Side-chain edits at a nanobody interface with an antitoxin-like protein

This site on the Antitoxin Xre/MbcA/ParS-like toxin-binding domain-containing protein from Pseudomonadota poses a mixed chemical problem. Nonpolar helical surface lies among acidic and basic side chains, beside a proline-containing loop, so a binder has to cover hydrocarbon while accommodating both kinds of charge.

Target: MLALQPVDTAVTAFRPDPITQDEAAAMFRAVLNLFGKWELTDEQAATLLDMPVRSYRRWKAEGPGRVSRDGRARLSNLMGIHKALRIIFSEATRGYAWIRPANDAFGGSSALDVMLGGELTDIMRVRRYLDAERGGW

Starting nanobody: QVQLQESGGGLVQAGGSLRLSCAASGTIISDNFLGWYRQAPGKERELVAGIFDDDLQAYADSVKSRFTISRDNAKNTVYLQMNSLKPEDTAVYYCAALVLGPSGKRYWGQGTQVTVSS

The two are predicted to dock like this:
């Protein structure tokens, strides 16, 4: 273990630990604030997270249970949408409001309606649009 | 190559306050979910608070209403304001960057000691 490792100590430290369930739960709690800013109903929020609404309400009231890998991907993309909107709009309230109006980029549907399709790829479609929009400017 | 450096720890009497800082380099804090953790002797490290931005934050039940996490993007720094400190809060406090994505990753700082005396 000698000849090829001028950076091998960095390689060991370079393997960060996977995120834990407690960390995913913290992200869920943080995203609840985003859902409040977006003024989502519990049914809408549950759809974005692919959860039964009864389970979503329990997680809000009593704390989250185990967040699946799909749930973590959904949380990550929702945070990414929020970040893109905070970059695009100088006033946060404009970013929060952006998801509701009819939008020609989505064939007259709102971004919220697209996301309410309920698939991870629906959320990713909105995320990709926003990433392209901030890069185009 | 993420580097995190904590500061602001020390000795404080119960009921007192401290403010911890975490300066980041090699990453931009606004792109990441950041967390404060603590580890008491003989105990497992536990998440205390996390932040993505001023609107997206979370706290452990044991510290909510007493601790406040915040950030200053211009200084690429995250803070933990700790009020109403108790002897049970005595621990080494760590900052971590939680890189979101398919692989999910966490990078640690070196830690800062907080000691709350009765």
């Amino acid at each position: 273990m000698l000849a090829l490792q001028p950076v091998d100590t960095a390689v060991t430290a370079f393997r960060p630990d996977p995120i834990t369930q407690d960390e995913a739960a913290a992200m869920f709690r943080a995203v609840l604030n985003l859902f409040g800013k977006w003024e989502l109903t519990d049914e809408q929020a549950a759809t974005l997270l692919d959860m039964p609404v009864r389970s979503y309400r329990r997680w809000k009231a009593e704390g989250p249970g185990r967040v699946s890998r799909d749930g973590r991907a959904r949380l990550s993309n929702l945070m990414g949408i929020h970040k893109a909107l905070r970059i695009i709009f100088s006033e946060a309230t404009r970013g929060y409001a952006w998801i509701r109006p009819a939008n020609d980029a989505f064939g007259g549907s709102s971004a919220l309606d697209v996301m309410l399709g309920g698939e991870l790829t629906d959320i990713m479609r909105v995320r990709r649009y926003l990433d392209a929009e901030r890069g185009g400017w | 190559q993420v580097q995190l450096q904590e500061s602001g720890g020390g000795l404080v009497q119960a009921g007192g306050s401290l403010r911890l800082s975490c300066a980041a380099s090699g990453t931009i804090i606004s792109d990441n979910f950041l967390g404060w953790y603590r580890q008491a002797p003989g105990k497992e490290r536990e998440l205390v608070a996390g932040i993505f931005d001023d609107d997206l934050q979370a706290y452990a039940d044991s510290v909510k209403s007493r601790f406040t996490i915040s950030r200053d993007n211009a200084k690429n720094t995250v803070y933990l304001q700790m009020n109403s400190l108790k002897p049970e809060d005595t621990a080494v406090y760590y900052c971590a960057a939680l890189v979101l994505g398919p692989s999910g990753k966490r990078y640690w700082g070196q830690g800062t000691q907080v000691t709350v005396s009765s």

All structures and binding changes are computed predictions, not measurements. Numbering is sequential along each chain. Each step edits the incumbent, the best binder so far, and its edits carry forward only if they improve on it.

The first step evaluates F33L+D53N+D55P+L56F. This binder is predicted to bind far more weakly than the incumbent. In CDR1, Leu33 abandons the phenylalanine's contacts with target Ala26, Met27, Ala30 and Met79, while CDR2 loses two salt bridges to target Arg86. Binder Phe56 reaches more surface, but the pose shifts, obscuring individual effects.

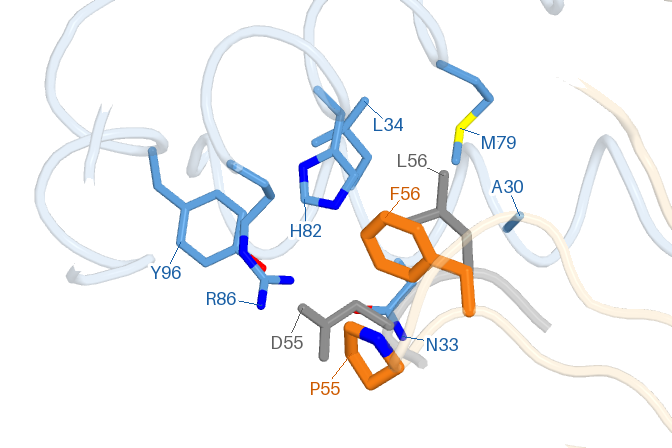
L56F and D55P near target Leu34, His82 and Arg86, with old side chains gray, new ones orange and target residues blue. Dashes in these pictures mark polar contacts in a single prediction; only those that persist from model to model count as bonds in the text.

The binder with F33W+F52L+A58S+G104L is a stronger predicted hit and becomes the incumbent. Its Trp33 covers the same nonpolar patch with a larger ring, and Leu52 keeps target Met79 and Lys83 while releasing His82. Binder Ser58 adds hydrogen bonds to target Arg29 and the Ala26 backbone, and CDR3 Leu104 meets target Ile19. Added nonpolar burial may help, though no edit is isolated.

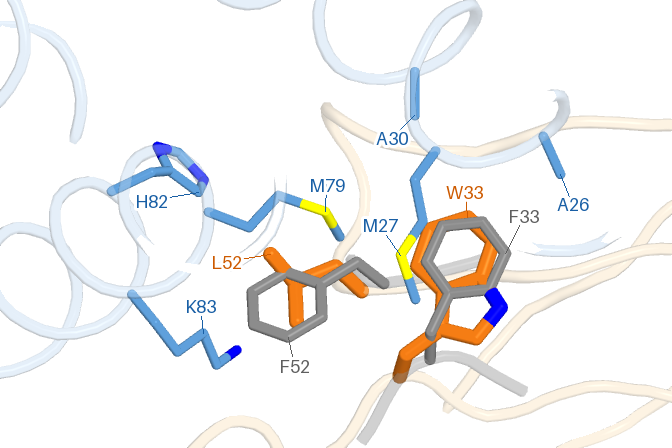
F33W and F52L near target Ala26, Met27, Met79 and Lys83.

For D54E+L98I+K105Y, the prediction is better binding, and all three edits are kept. Binder Glu54 preserves a salt bridge to target Arg86. In CDR3, Ile98 exchanges target Glu23 for Ile19 and Met27, more natural partners for a hydrocarbon, and Tyr105 lies along target Pro16, Asp17 and Pro18, where lysine had no lasting contact. Binder Leu104 also gains a backbone hydrogen bond with target Ile19.

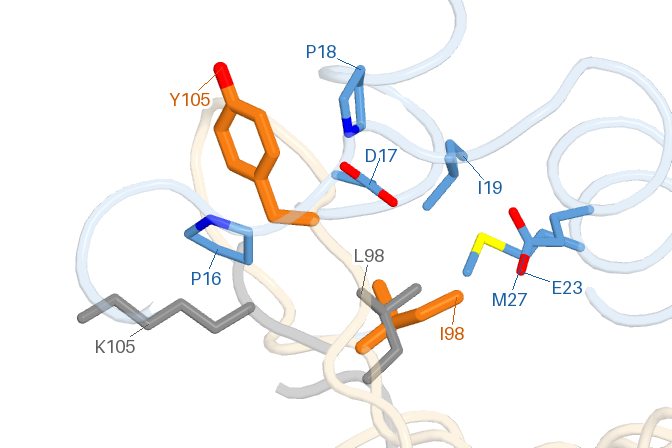
L98I and K105Y near target Pro16, Pro18, Ile19 and Met27.

The next step evaluates D31Y+L100Y+Y107F. This binder is predicted to bind more weakly. Its Tyr31 trades a salt bridge with target Arg134 for packing on Lys83, Arg86 and Ile87, and its Phe107 leaves target Pro16. Binder Tyr100 spreads across target Met79, Gly80 and Lys83, possibly crowding binder Trp33, which loses that methionine.

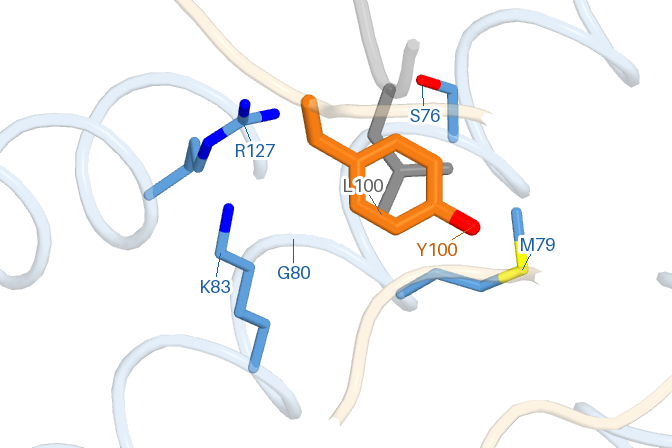
L100Y near target Met79, Gly80 and Lys83.

The binder with L52F+L100V+G101L+R106I is a far weaker predicted hit. Its Ile106 retains backbone pairing with target Asp17 but cannot reproduce arginine's salt bridge to Glu23 or hydrogen bond to Pro18, a plausible cost. Binder Val100 also leaves target Met79, while the restored Phe52 regains target His82.

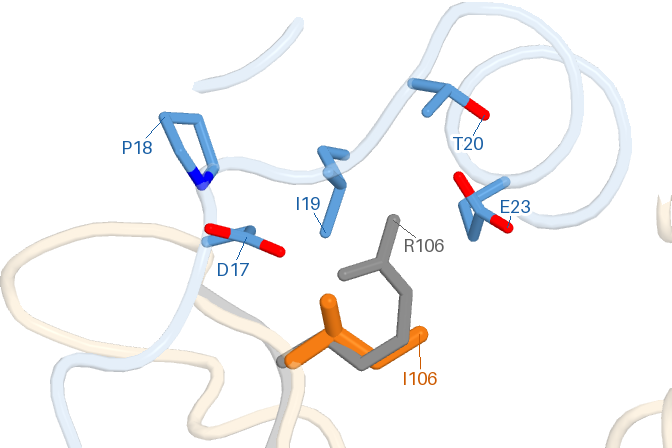
R106I near target Asp17, Pro18 and Glu23.

For S30A+L100Y+Y105Q, much worse binding is expected. Binder Ala30 loses the backbone hydrogen bond to target Lys83, Tyr100 only grazes the target, and Gln105 gives up the tyrosine's loop contacts. Hydrogen bonds to target Ser76 and Ile19 also disappear, suggesting a general loosening of CDR3.

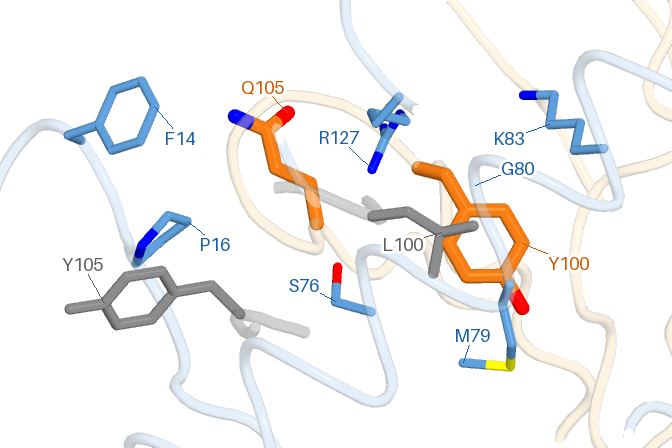
L100Y and Y105Q near target Pro16, Ser76 and Met79.

The next step evaluates D31Q+W33T+D53N+L104V. This binder is predicted to bind far more weakly. Its small Thr33 vacates most of the tryptophan's patch, and the two amides forfeit salt bridges to target Arg134 and Arg86. Binder Val104 keeps only its packing against target Ile19. Any of these losses could contribute.

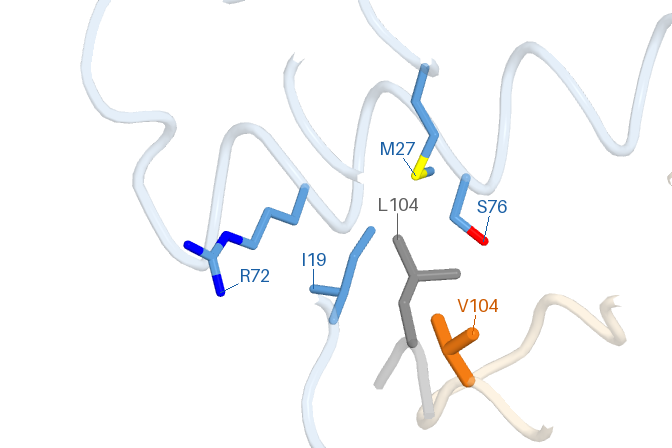
L104V near target Ile19, Arg72 and Ser76.

The binder with S30D+D53G+Q57E is a much weaker predicted hit. Its Gly53 has no side chain to replace aspartate's bonds to target His82 and Arg86. Neither new acid forms a salt bridge: Asp30 merely brushes target Lys83, and Glu57 makes a backbone hydrogen bond to target Asn33. Placement of charge appears to matter more than its total.

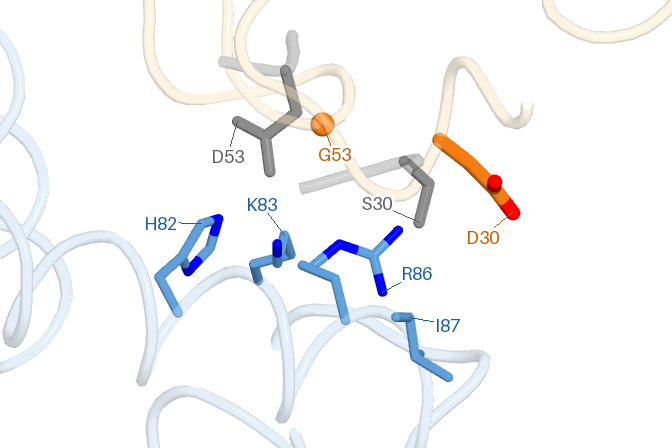
D53G and S30D near target His82, Lys83 and Arg86.

For L52F+L56Q+L104I, the prediction is far worse binding. Binder Gln56 loses target Ala30 and sets a polar amide against Leu34, probably a poorer match than leucine. Binder Phe52 contacts only target Met79, and Ile104 keeps its packing on target Ile19 but loses the backbone bond.

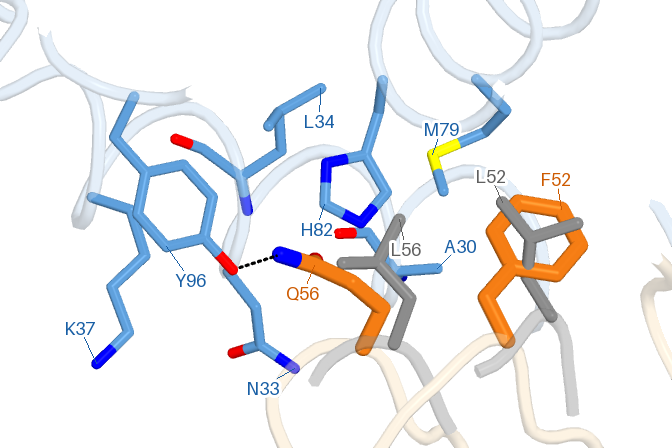
L56Q and L52F near target Ala30, Leu34 and Met79.

The next step evaluates Q57I+L104G+Y105P. This binder is predicted to bind about as strongly as the incumbent, which stays. Its Ile57 remains peripheral, while Gly104 and Pro105 surrender nearly all their predecessors' contacts with the target loop. Binder Leu56 gains target Met79, but the contacts do not explain why the losses cost so little.

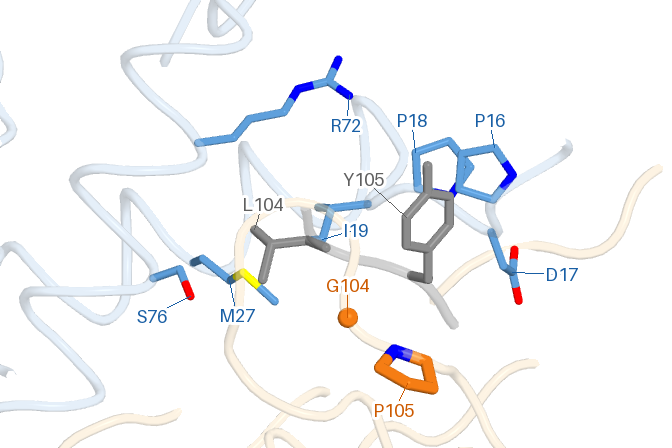
L104G and Y105P near target Pro16, Pro18 and Ile19.

The binder with N32K+E54P+Y105T is a comparable predicted hit and is not kept. Its position 32 makes no stable contact before or after, Pro54 drops a salt bridge to target Arg86, and Thr105 retains only target Pro16. The acid at 54 and the ring at 105 thus seem dispensable here.

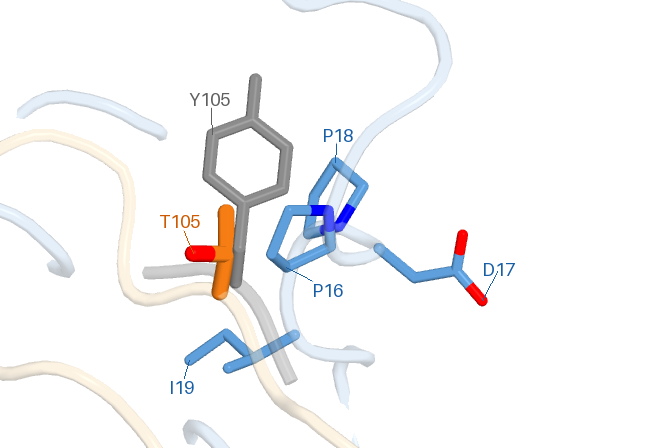
Y105T near target Pro16, Asp17 and Pro18.

For D31Y+L56R+Y105W+Y107K, much worse binding is expected. Binder Arg56 forms hydrogen bonds to target Asn33 and Tyr96, but leaves Leu34 and brings a potentially repulsive charge near Arg86. Binder Tyr31 loses the bridge to target Arg134, and neither Trp105 nor Lys107 settles on the target loop.

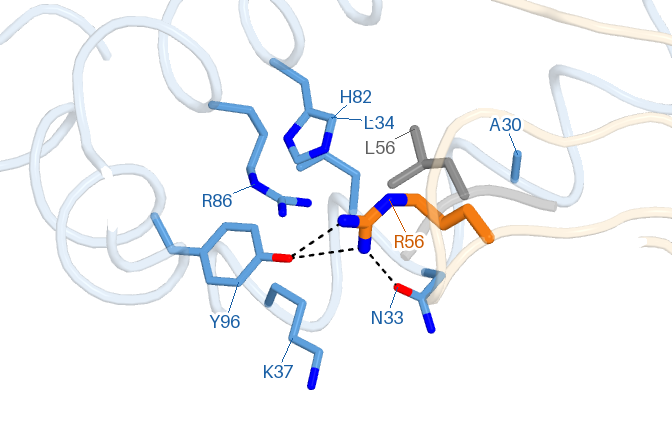
L56R near target Asn33, Leu34, Arg86 and Tyr96.

The next step evaluates I28T+Q57I+S58Y. This binder is predicted to bind more strongly and becomes the incumbent. Its Tyr58 keeps target Ala26 and extends to Arg29, whose long side chain suits an aromatic neighbor. With binder Thr28 and Ile57 making little or no contact, tyrosine is the likeliest contributor, although it is not tested alone and binder Leu100 also gains a backbone hydrogen bond to target Ser76.

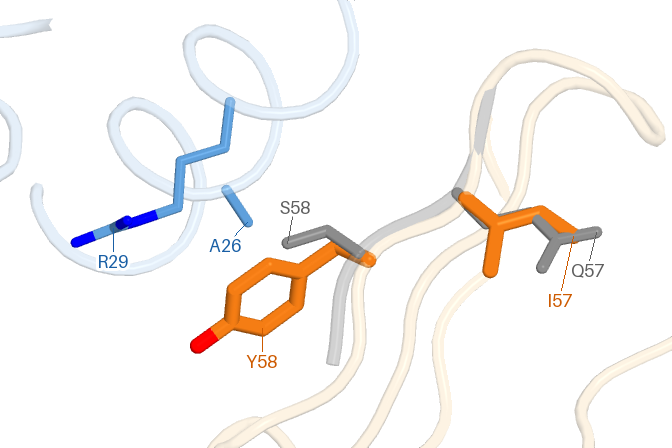
S58Y and Q57I near target Ala26 and Arg29.

The binder with D53T+E54P+L104I is a weaker predicted hit. Its Thr53 still bonds to target His82, but positions 53 and 54 both lose their bridges to target Arg86. Since E54P was tolerated earlier, suspicion falls on the charge lost at 53, or on Ile104, which packs like leucine but lacks the backbone bond to target Ile19.

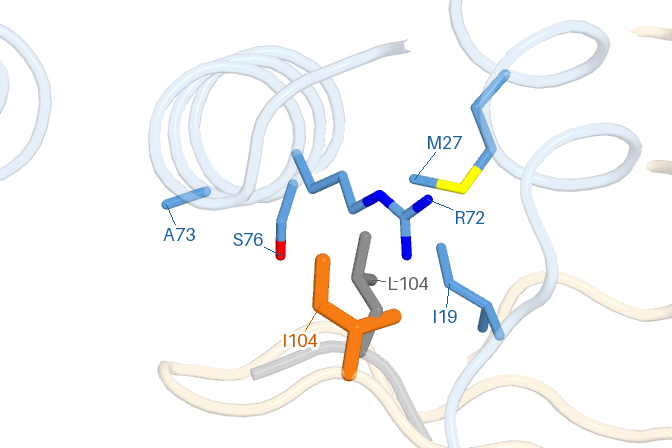
L104I near target Ile19, Arg72 and Ser76.

For D55N+Y58I+I98V, the prediction is worse binding. Although similar in shape to aspartate, binder Asn55 loses the salt bridge to target Arg86 and hydrogen bonds to Asn33 and Tyr96. The shorter Val98 no longer reaches target Met27, whereas Ile58 retains the tyrosine's partners, so the first two losses seem the likelier causes.

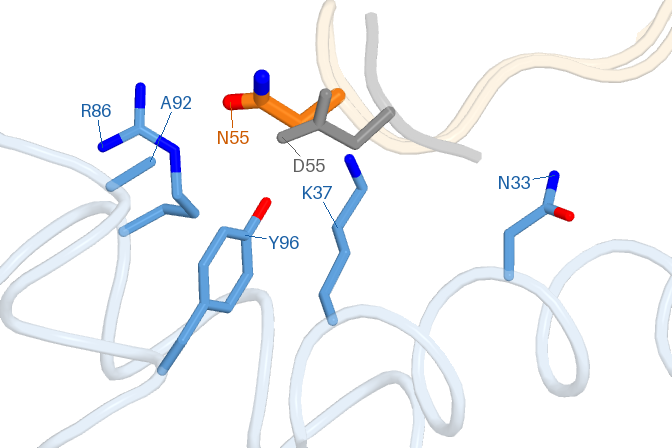
D55N near target Asn33, Arg86 and Tyr96.

The next step evaluates D55W+Y58L+P102L+R106Y. This binder is predicted to bind far more weakly. Its Trp55 rests against target Lys37, Ala92 and Tyr96, and its Leu102 reaches target Met124. That new packing apparently cannot offset the salt bridges lost from binder position 55 to target Arg86 and from 106 to target Asp17 and Glu23.

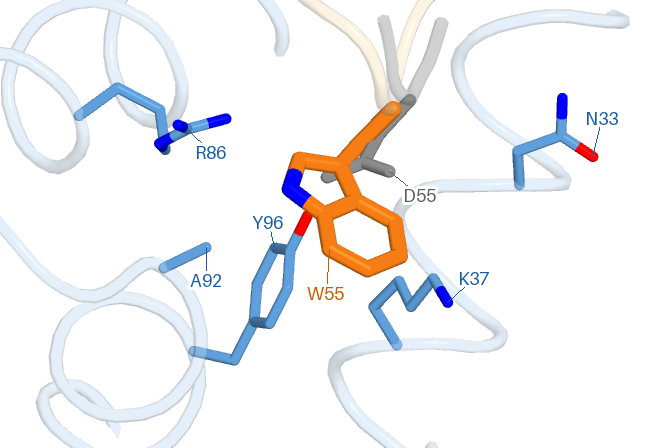
D55W near target Lys37, Arg86 and Tyr96.

The best design carries I28T+F33W+F52L+D54E+Q57I+A58Y+L98I+G104L+K105Y. It is predicted to bind far better than the starting nanobody, through a confidently modelled interface.

Final sequence: QVQLQESGGGLVQAGGSLRLSCAASGTTISDNWLGWYRQAPGKERELVAGILDEDLIYYADSVKSRFTISRDNAKNTVYLQMNSLKPEDTAVYYCAAIVLGPSLYRYWGQGTQVTVSS

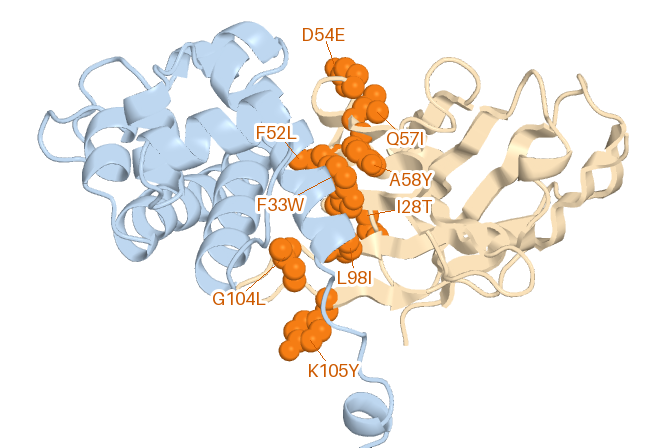
The final complex, with the target pale blue, the binder pale orange and side chains that differ from the start as orange spheres.

Because edits arrive in groups, preferences at single positions remain inferences. The predictions favor a nonpolar center: a large aromatic at binder position 33 over target Ala26, Met27, Ala30 and Met79, leucine at 56 against target Leu34, and isoleucine at 98 against target Ile19 and Met27. Tyrosine at 58 extends this surface to target Arg29.

Around that center, they favor matched charges, with binder Asp53 and Asp55 at target Arg86, binder Asp31 at target Arg134, and binder Arg106 at target Asp17 and Glu23. Binder positions 54, 104 and 105 tolerate some substitutions, although every variant with valine or isoleucine at 104 fares worse. The predictions argue against shrinking binder residue 33, placing polar or positive groups at 56, putting tyrosine at 100, and trading the principal salt bridges for extra packing.